Researcher: The target is the flagellar protein FlgN from Pseudomonas, or possibly one domain of it: MASEYSLTDVLERLYQNQLALEAAVMERTLWAEQQNALEVGENVRGALHTIGENAGHIKQGLARLGGADLT

The starting binder is a nanobody: DVQLVESGGGLVQPGGSLRLSCAASGRSIRVYTMGWFRQAPGKEREFVVAISYDGKTEDAVSLEGRFTISRDNAKNTVYLQINSLRPEDTAVYYCASVLPFTLQNPEDEDEYDYWGQGTLVTVSS

Modelled complex:
Amino acid sequence: MASEYSLTDVLERLYQNQLALEAAVMERTLWAEQQNALEVGENVRGALHTIGENAGHIKQGLARLGGADLT
Amino acid sequence: DVQLVESGGGLVQPGGSLRLSCAASGRSIRVYTMGWFRQAPGKEREFVVAISYDGKTEDAVSLEGRFTISRDNAKNTVYLQINSLRPEDTAVYYCASVLPFTLQNPEDEDEYDYWGQGTLVTVSS
Repeated sequence: MASEYSLTDVLERLYQNQLALEAAVMERTLWAEQQNALEVGENVRGALHTIGENAGHIKQGLARLGGADLT
Repeated sequence: DVQLVESGGGLVQPGGSLRLSCAASGRSIRVYTMGWFRQAPGKEREFVVAISYDGKTEDAVSLEGRFTISRDNAKNTVYLQINSLRPEDTAVYYCASVLPFTLQNPEDEDEYDYWGQGTLVTVSS
């Protein structure tokens, strides 16, 4: 468990903020597609794909920081 | 901020059926891909089945279609129906979630962001 205000804690919170923003974007995108705005959905999915690729790397980094900090 | 809690595990006889539940809280699951994984004693955790936000499913071929996932967004809950139970199905079953647009391989546990604590299913011999 990371200490409050540690670098690891801040990075974990930033990653959680990213996940929350992605969820909010997904909600609006699904709404737009229900209104037949399919081009909007395609563009958003393209942008989210790039973020998802980086998310894997970020998650691995956070796991390594948490493991090293805990021992 | 998404919390997942599995329930419905227990002792069952071979050939029986069991339905597991995964109750989510903190955020609606309606935009998430939800998945089930399991870990038998002494083994690595393995993929069982997943369901996307739009209802499309993917299941592990080795499990021969005995595992069916469903979702009820109004109850913020995901279910796993397990049929024709075998002793080899004895494991802790985990529910997990991830945003579908960032997901490249639903069988890869490392891609899932939120996990429950697990529920134990024991199939008697």

How does it sit on the target?

Modeller: Its placement is uncertain, so no starting contacts can be assigned. All the structures and effects we discuss come from a structural model and, though plausible, are untested by experiment. Residues are numbered sequentially along each chain, not by an antibody scheme. Each candidate is compared with the template, meaning the best design so far.

Researcher: What does Q104→H do in the binder's CDR3 loop?

Modeller: It is predicted to be neutral. An imidazole ring replaces a flexible amide, but the binder's position remains unresolved, and the starting design stays the template.

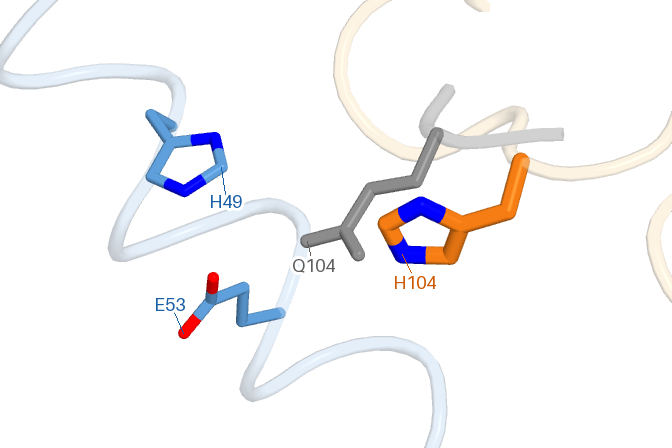
Q104→H near target H49 and E53, with the old side chain gray, the new one orange and target residues blue. These views use one predicted model apiece and draw its polar contacts as dashes; the text goes by what most predictions agree on, which may be fewer bonds.

Researcher: And Q104→K, putting a positive charge there?

Modeller: Predicted binding is about the same. Lysine gives no clearer placement than glutamine, so there are no contacts to compare, and Q104 stays.

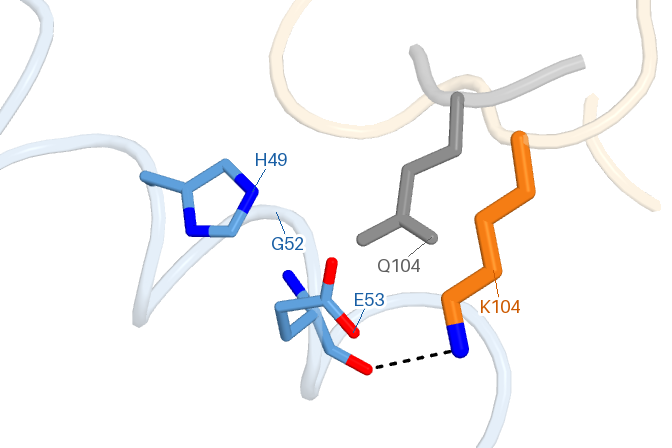
Q104→K with target H49, G52 and E53.

Researcher: What about L99→M, also in CDR3?

Modeller: Predicted affinity hardly moves. A branched hydrophobic side chain becomes a more flexible one, and the binder still has no reliable position. The template keeps leucine.

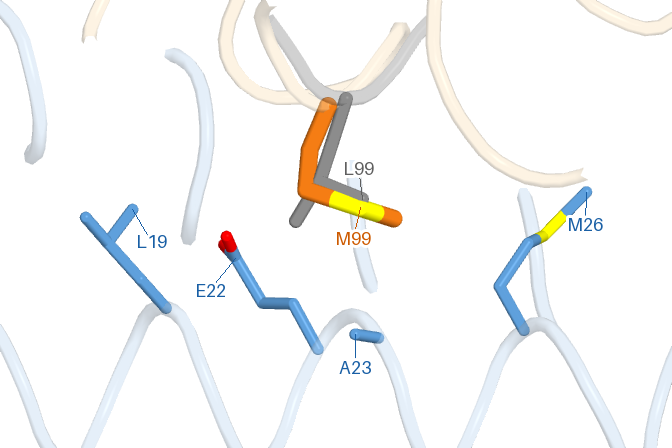
L99→M with target L19, E22, A23 and M26.

Researcher: How does D113→Q in CDR3 fare?

Modeller: It is predicted to be neutral too. The uncharged glutamine rests against target L19, but with the template's contacts unknown, there is no telling what it replaces. The edit is not kept.

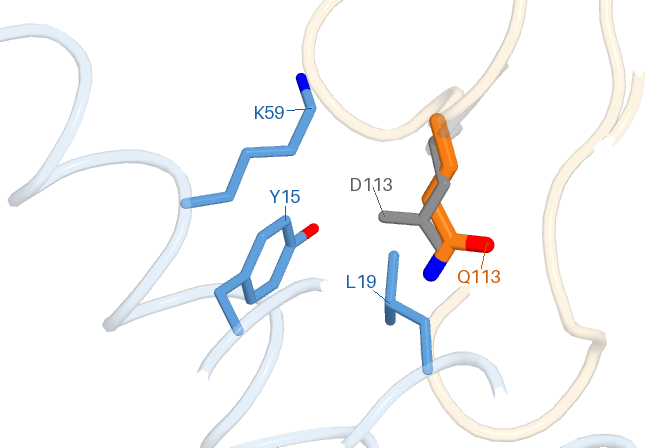
D113→Q with target Y15, L19 and K59.

Researcher: What happens with T102→F in the same loop?

Modeller: Predicted binding is weaker, so threonine stays. A small polar side chain becomes a bulky nonpolar ring, but neither version is placed firmly enough for contacts to explain the loss.

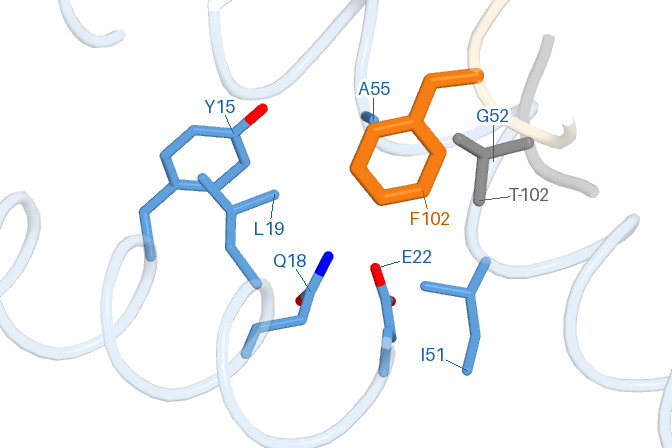
T102→F with target residues including Y15, E22 and A55.

Researcher: And Y114→W, at the end of CDR3?

Modeller: There is no appreciable predicted gain or loss. The larger aromatic ring leaves the binder's orientation in doubt, and tyrosine is retained.

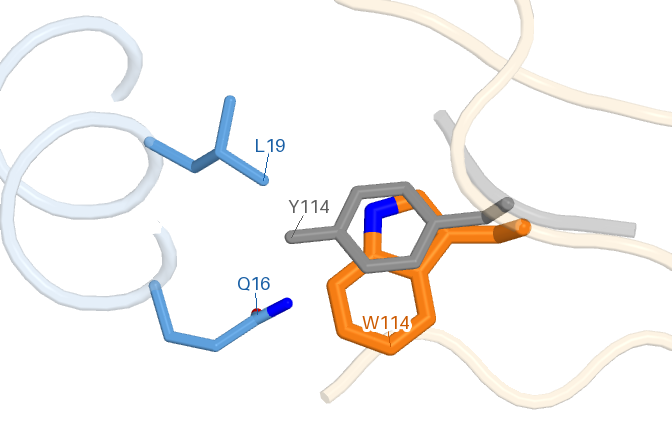
Y114→W with target Q16 and L19.

Researcher: What does T102→H do?

Modeller: It is predicted to improve binding, and this candidate becomes the template. The binder now has a defined position, with H102 hydrogen-bonding to Y15 and E22 on the target's helices and lying against both, as well as target A55. Histidine offers a ring with nitrogens that can donate or accept hydrogen bonds. Since phenylalanine fares poorly here, that polarity probably matters more than bulk alone.

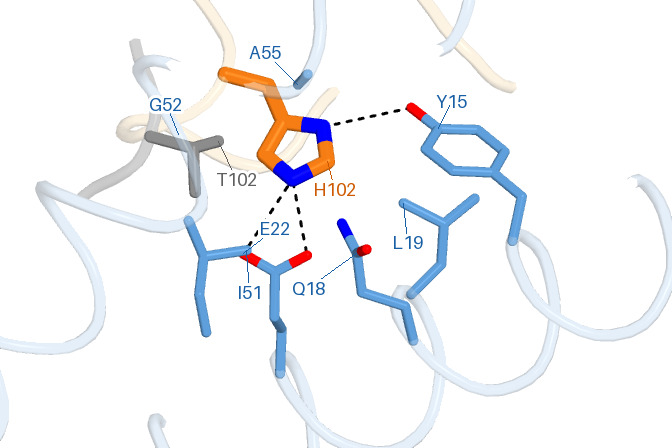
T102→H with target residues including Y15, E22 and A55.

Researcher: What about its neighbour, with F101→R?

Modeller: Predicted affinity decreases, and the edit is dropped. Phenylalanine nestles against target M26, R45 and L48. Arginine instead forms a salt bridge with target E22 and touches G52 and A55. The new charge pair apparently cannot make up for taking a ring off that largely hydrophobic patch.

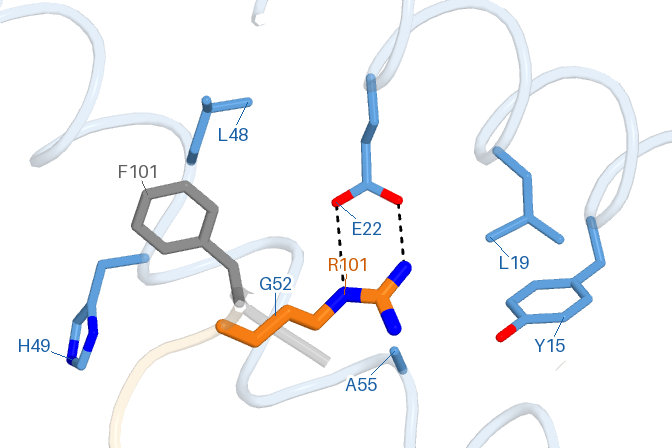
F101→R with target residues including E22, L48, G52 and A55.

Researcher: In CDR1, what comes of R30→K?

Modeller: Predicted binding is essentially unchanged. The binder's arginine forms a salt bridge with target E27 and leans on target L30. Lysine keeps the bridge and lies along E27 instead, suggesting that either positive side chain serves. The template keeps arginine.

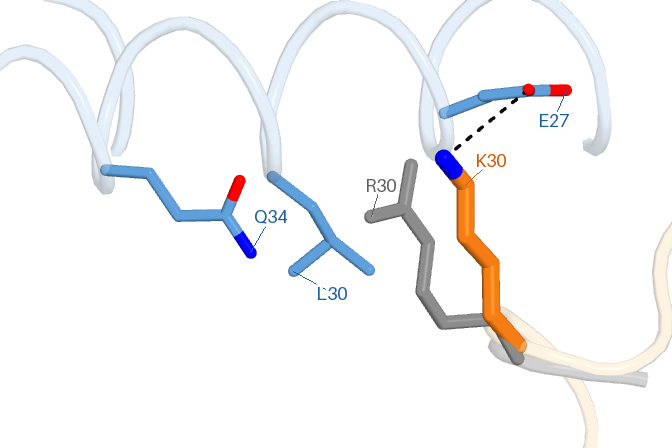
Binder R30→K with target E27, L30 and Q34.

Researcher: And V31→I/Y114→L, across CDR1 and CDR3?

Modeller: The pair is predicted to be deleterious and is not kept. Isoleucine meets the same target residues as valine: A23, M26 and E27. Leucine loses tyrosine's faint contact with target Q16 and L19, while binder D113 loses its hydrogen bond to target Y15 and its contact with L19. That points toward a disturbed end of CDR3, though neither edit is tested alone.

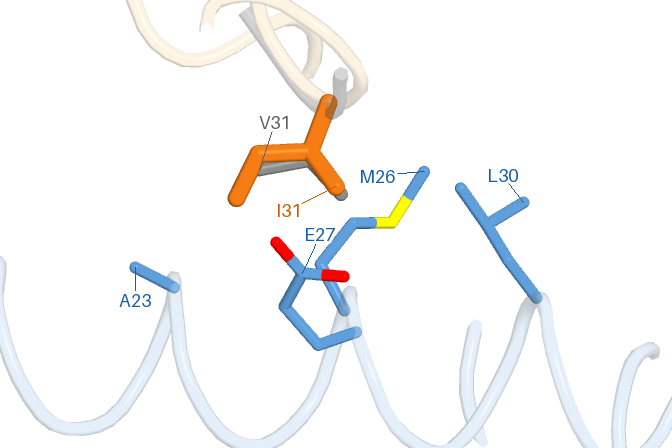
V31→I with target A23, M26, E27 and L30.

Researcher: What does E111→A do in CDR3?

Modeller: It brings a predicted gain and joins H102 in the template. Both residues hydrogen-bond to target K59 through the backbone, so the contacts do not explain the difference. Removing a charge from this very acidic stretch of the binder might ease repulsion within the loop, but that is conjecture.

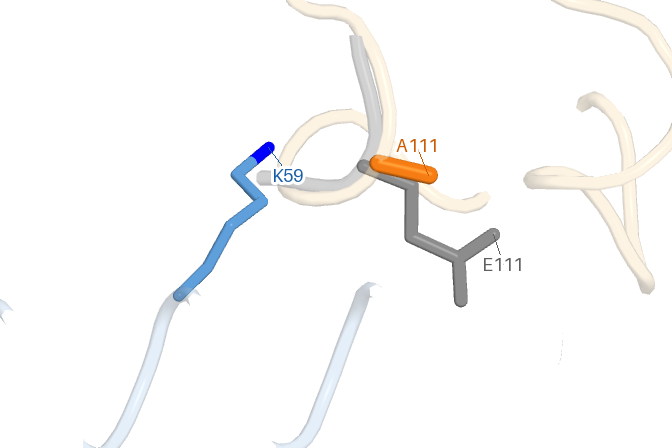
E111→A with target K59.

Researcher: How about D113→M?

Modeller: Predicted binding is far weaker, so aspartate stays. In this template D113 hydrogen-bonds to target Y15, forms a salt bridge with K59 and touches L19. Methionine keeps only the L19 contact, and binder A111 loses its backbone bond to target K59. New contacts from binder F101 to target H49 and binder H102 to target G52 do not compensate. The carboxylate seems to anchor this part of the loop. Its earlier replacement by glutamine may be neutral because the starting design has no settled interface to lose.

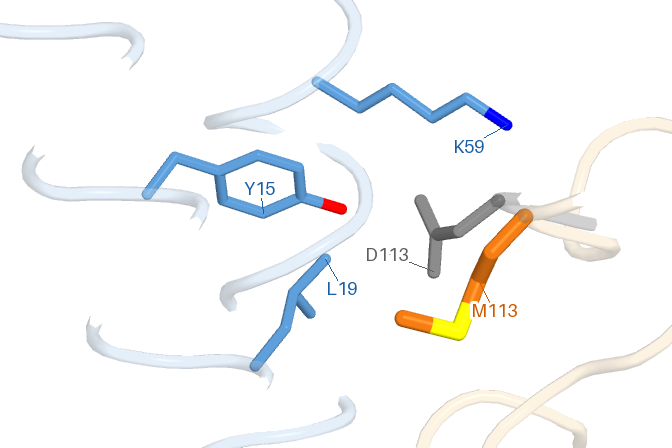
D113→M with target Y15, L19 and K59.

Researcher: What happens with S28→R in CDR1?

Modeller: It is predicted to be neutral, and serine remains. Either side chain only grazes target E27. Binder R30 gains contact with that glutamate, while binder Y32 loses contact with target A23. Position 28 looks too peripheral for the added charge to count.

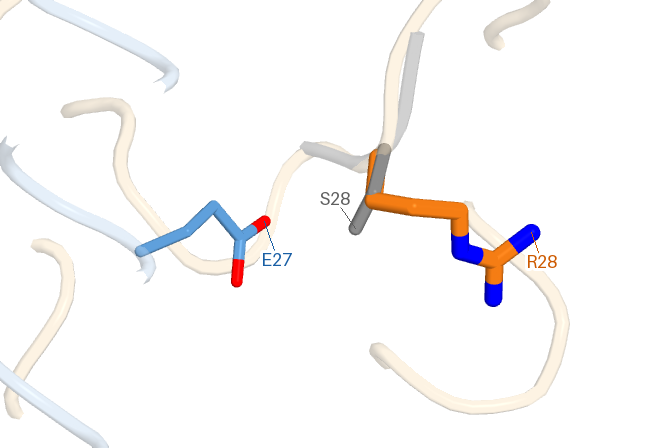
S28→R with target E27.

Researcher: And the two lysines of S28→K/F101→K?

Modeller: Together they are predicted to impair binding, so neither is kept. K28 merely brushes target E27, as serine does, and binder Y32 again leaves target A23. K101 retains target L48 but loses the ring's contacts with M26 and R45. Given the single arginine edits at these positions, losing the ring is the likelier cause.

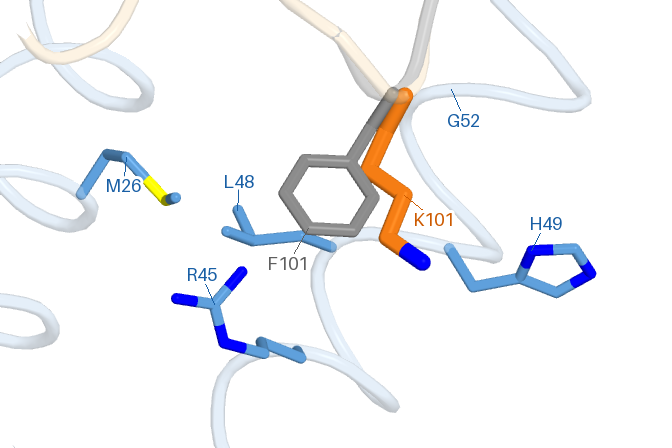
F101→K with target residues including M26, R45 and L48.

Researcher: What about Y112→E in CDR3?

Modeller: That is a predicted loss, and tyrosine stays. Y112 scarcely reaches target K59, whereas glutamate makes a backbone hydrogen bond to it. Elsewhere, however, binder L99 comes off target L19, and binder F101 trades target M26 and R45 for E22. Tyrosine may help shape the loop so that other residues can pack.

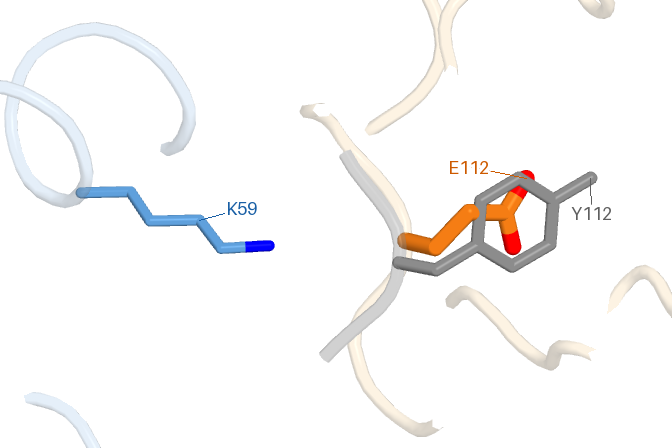
Y112→E with target K59.

Researcher: How does Y53→M/F101→W fare, spanning CDR2 and CDR3?

Modeller: Predicted affinity increases greatly, and both edits enter the template. Binder M53 keeps tyrosine's contacts with target M26 and L30 but gives up its hydrogen bond to R45. W101 holds on to target M26 and L48, leaves R45, and now both touches and hydrogen-bonds to E22. Binder H102 also gains contact with target G52. Tryptophan's broad ring and NH group plausibly suit a hydrophobic patch bordered by an acid, but the gain cannot be assigned to either edit alone.

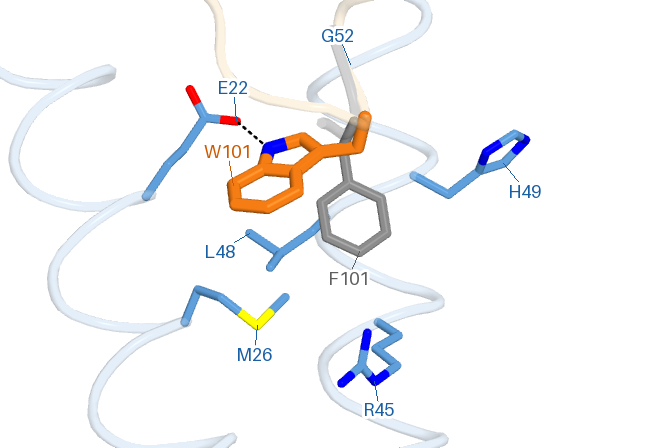
F101→W with target residues including E22, M26, R45 and L48.

Researcher: What does W101→A/H102→R do?

Modeller: It causes a large predicted loss, and the template stands. Both original rings hydrogen-bond to target E22, and between them they also cover M26, L48, G52 and A55. With alanine and arginine, the binder can no longer be placed reliably. The rings seem central to the interface, although this candidate cannot separate their roles.

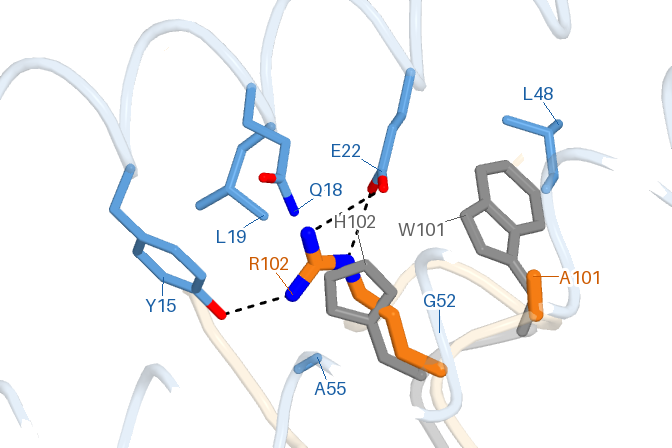
W101→A/H102→R with target residues including E22, L48, G52 and A55.

Researcher: And R30→N/Y114→K?

Modeller: Predicted binding is weaker, so neither edit is carried forward. Asparagine still touches target E27 but loses the salt bridge and the contact with target L30. Lysine preserves the hydrogen bond that Y114 now makes to target Q16, but not its packing against L19, and binder D113 no longer rests against target Y15. Lost charge pairing, lost packing or both could be responsible.

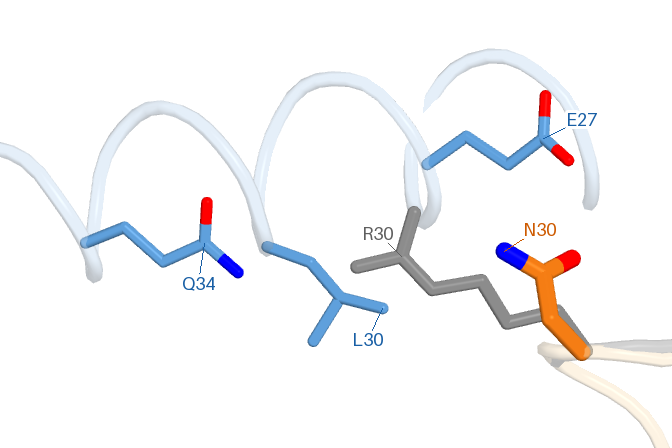
Binder R30→N with target E27, L30 and Q34.

Researcher: What comes of W101→R/D113→E?

Modeller: Predicted affinity decreases sharply, and the pair is discarded. Arginine keeps only target L48, giving up E22 and M26. Glutamate keeps target L19 but loses Y15 and the K59 salt bridge despite having aspartate's charge, which hints that length matters. Binder Y32, H102 and Y114 also lose contact with target A23, G52 and L19, respectively. Either edit could contribute.

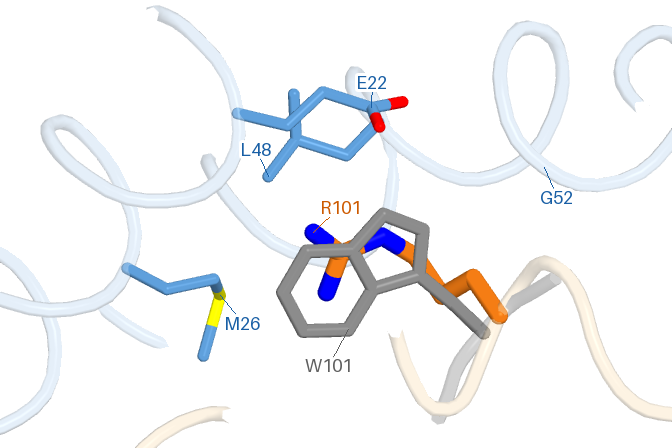
W101→R with target E22, M26, L48 and G52.

Researcher: Which design is best overall?

Modeller: It is the one carrying Y53→M/F101→W/T102→H/E111→A: DVQLVESGGGLVQPGGSLRLSCAASGRSIRVYTMGWFRQAPGKEREFVVAISMDGKTEDAVSLEGRFTISRDNAKNTVYLQINSLRPEDTAVYYCASVLPWHLQNPEDEDAYDYWGQGTLVTVSS

Its predicted binding is far stronger than the starting design's, and its interface with the target's helices is modelled with confidence.

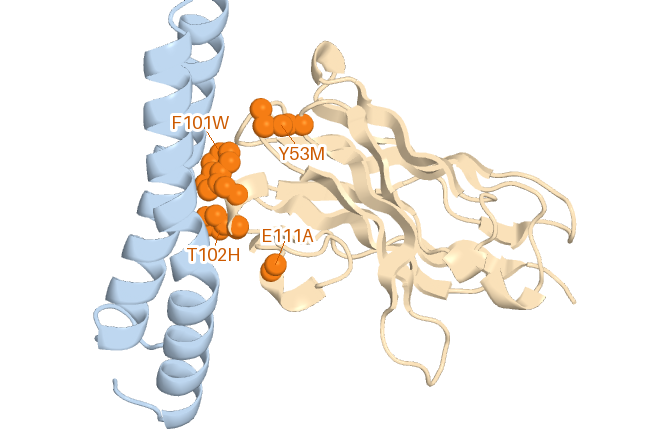
The whole final complex, with the target pale blue, the binder pale orange and side chains that differ from the start as orange spheres.

Researcher: So what does this target want from a binder?

Modeller: The predictions favor a CDR3 with hydrogen-bonding rings at 101 and 102. Tryptophan and histidine both engage target E22, with the former covering M26 and L48 and the latter G52 and A55. They also favor a short acid at 113, where aspartate links target Y15 and K59. Binder D110 and A111 reach that lysine through backbone bonds, and alanine is preferred to glutamate at 111. Binder L99 lies across target L19, E22 and A23, while binder Y114 combines packing against L19 with a hydrogen bond to target Q16.

Outside CDR3, the favored design has a positive side chain at 30 to pair with target E27, and hydrophobic V31 and M53 against target M26. Binder R27 and Y32 add contacts with target A20 and A23.

The predictions argue against a positive charge at 101, phenylalanine at 102, glutamate at 112, and giving up D113's polar contacts once the interface has formed. They also suggest that a new salt bridge or hydrogen bond is a poor trade when it pulls the binder's position 101 away from the hydrophobic surface around target M26.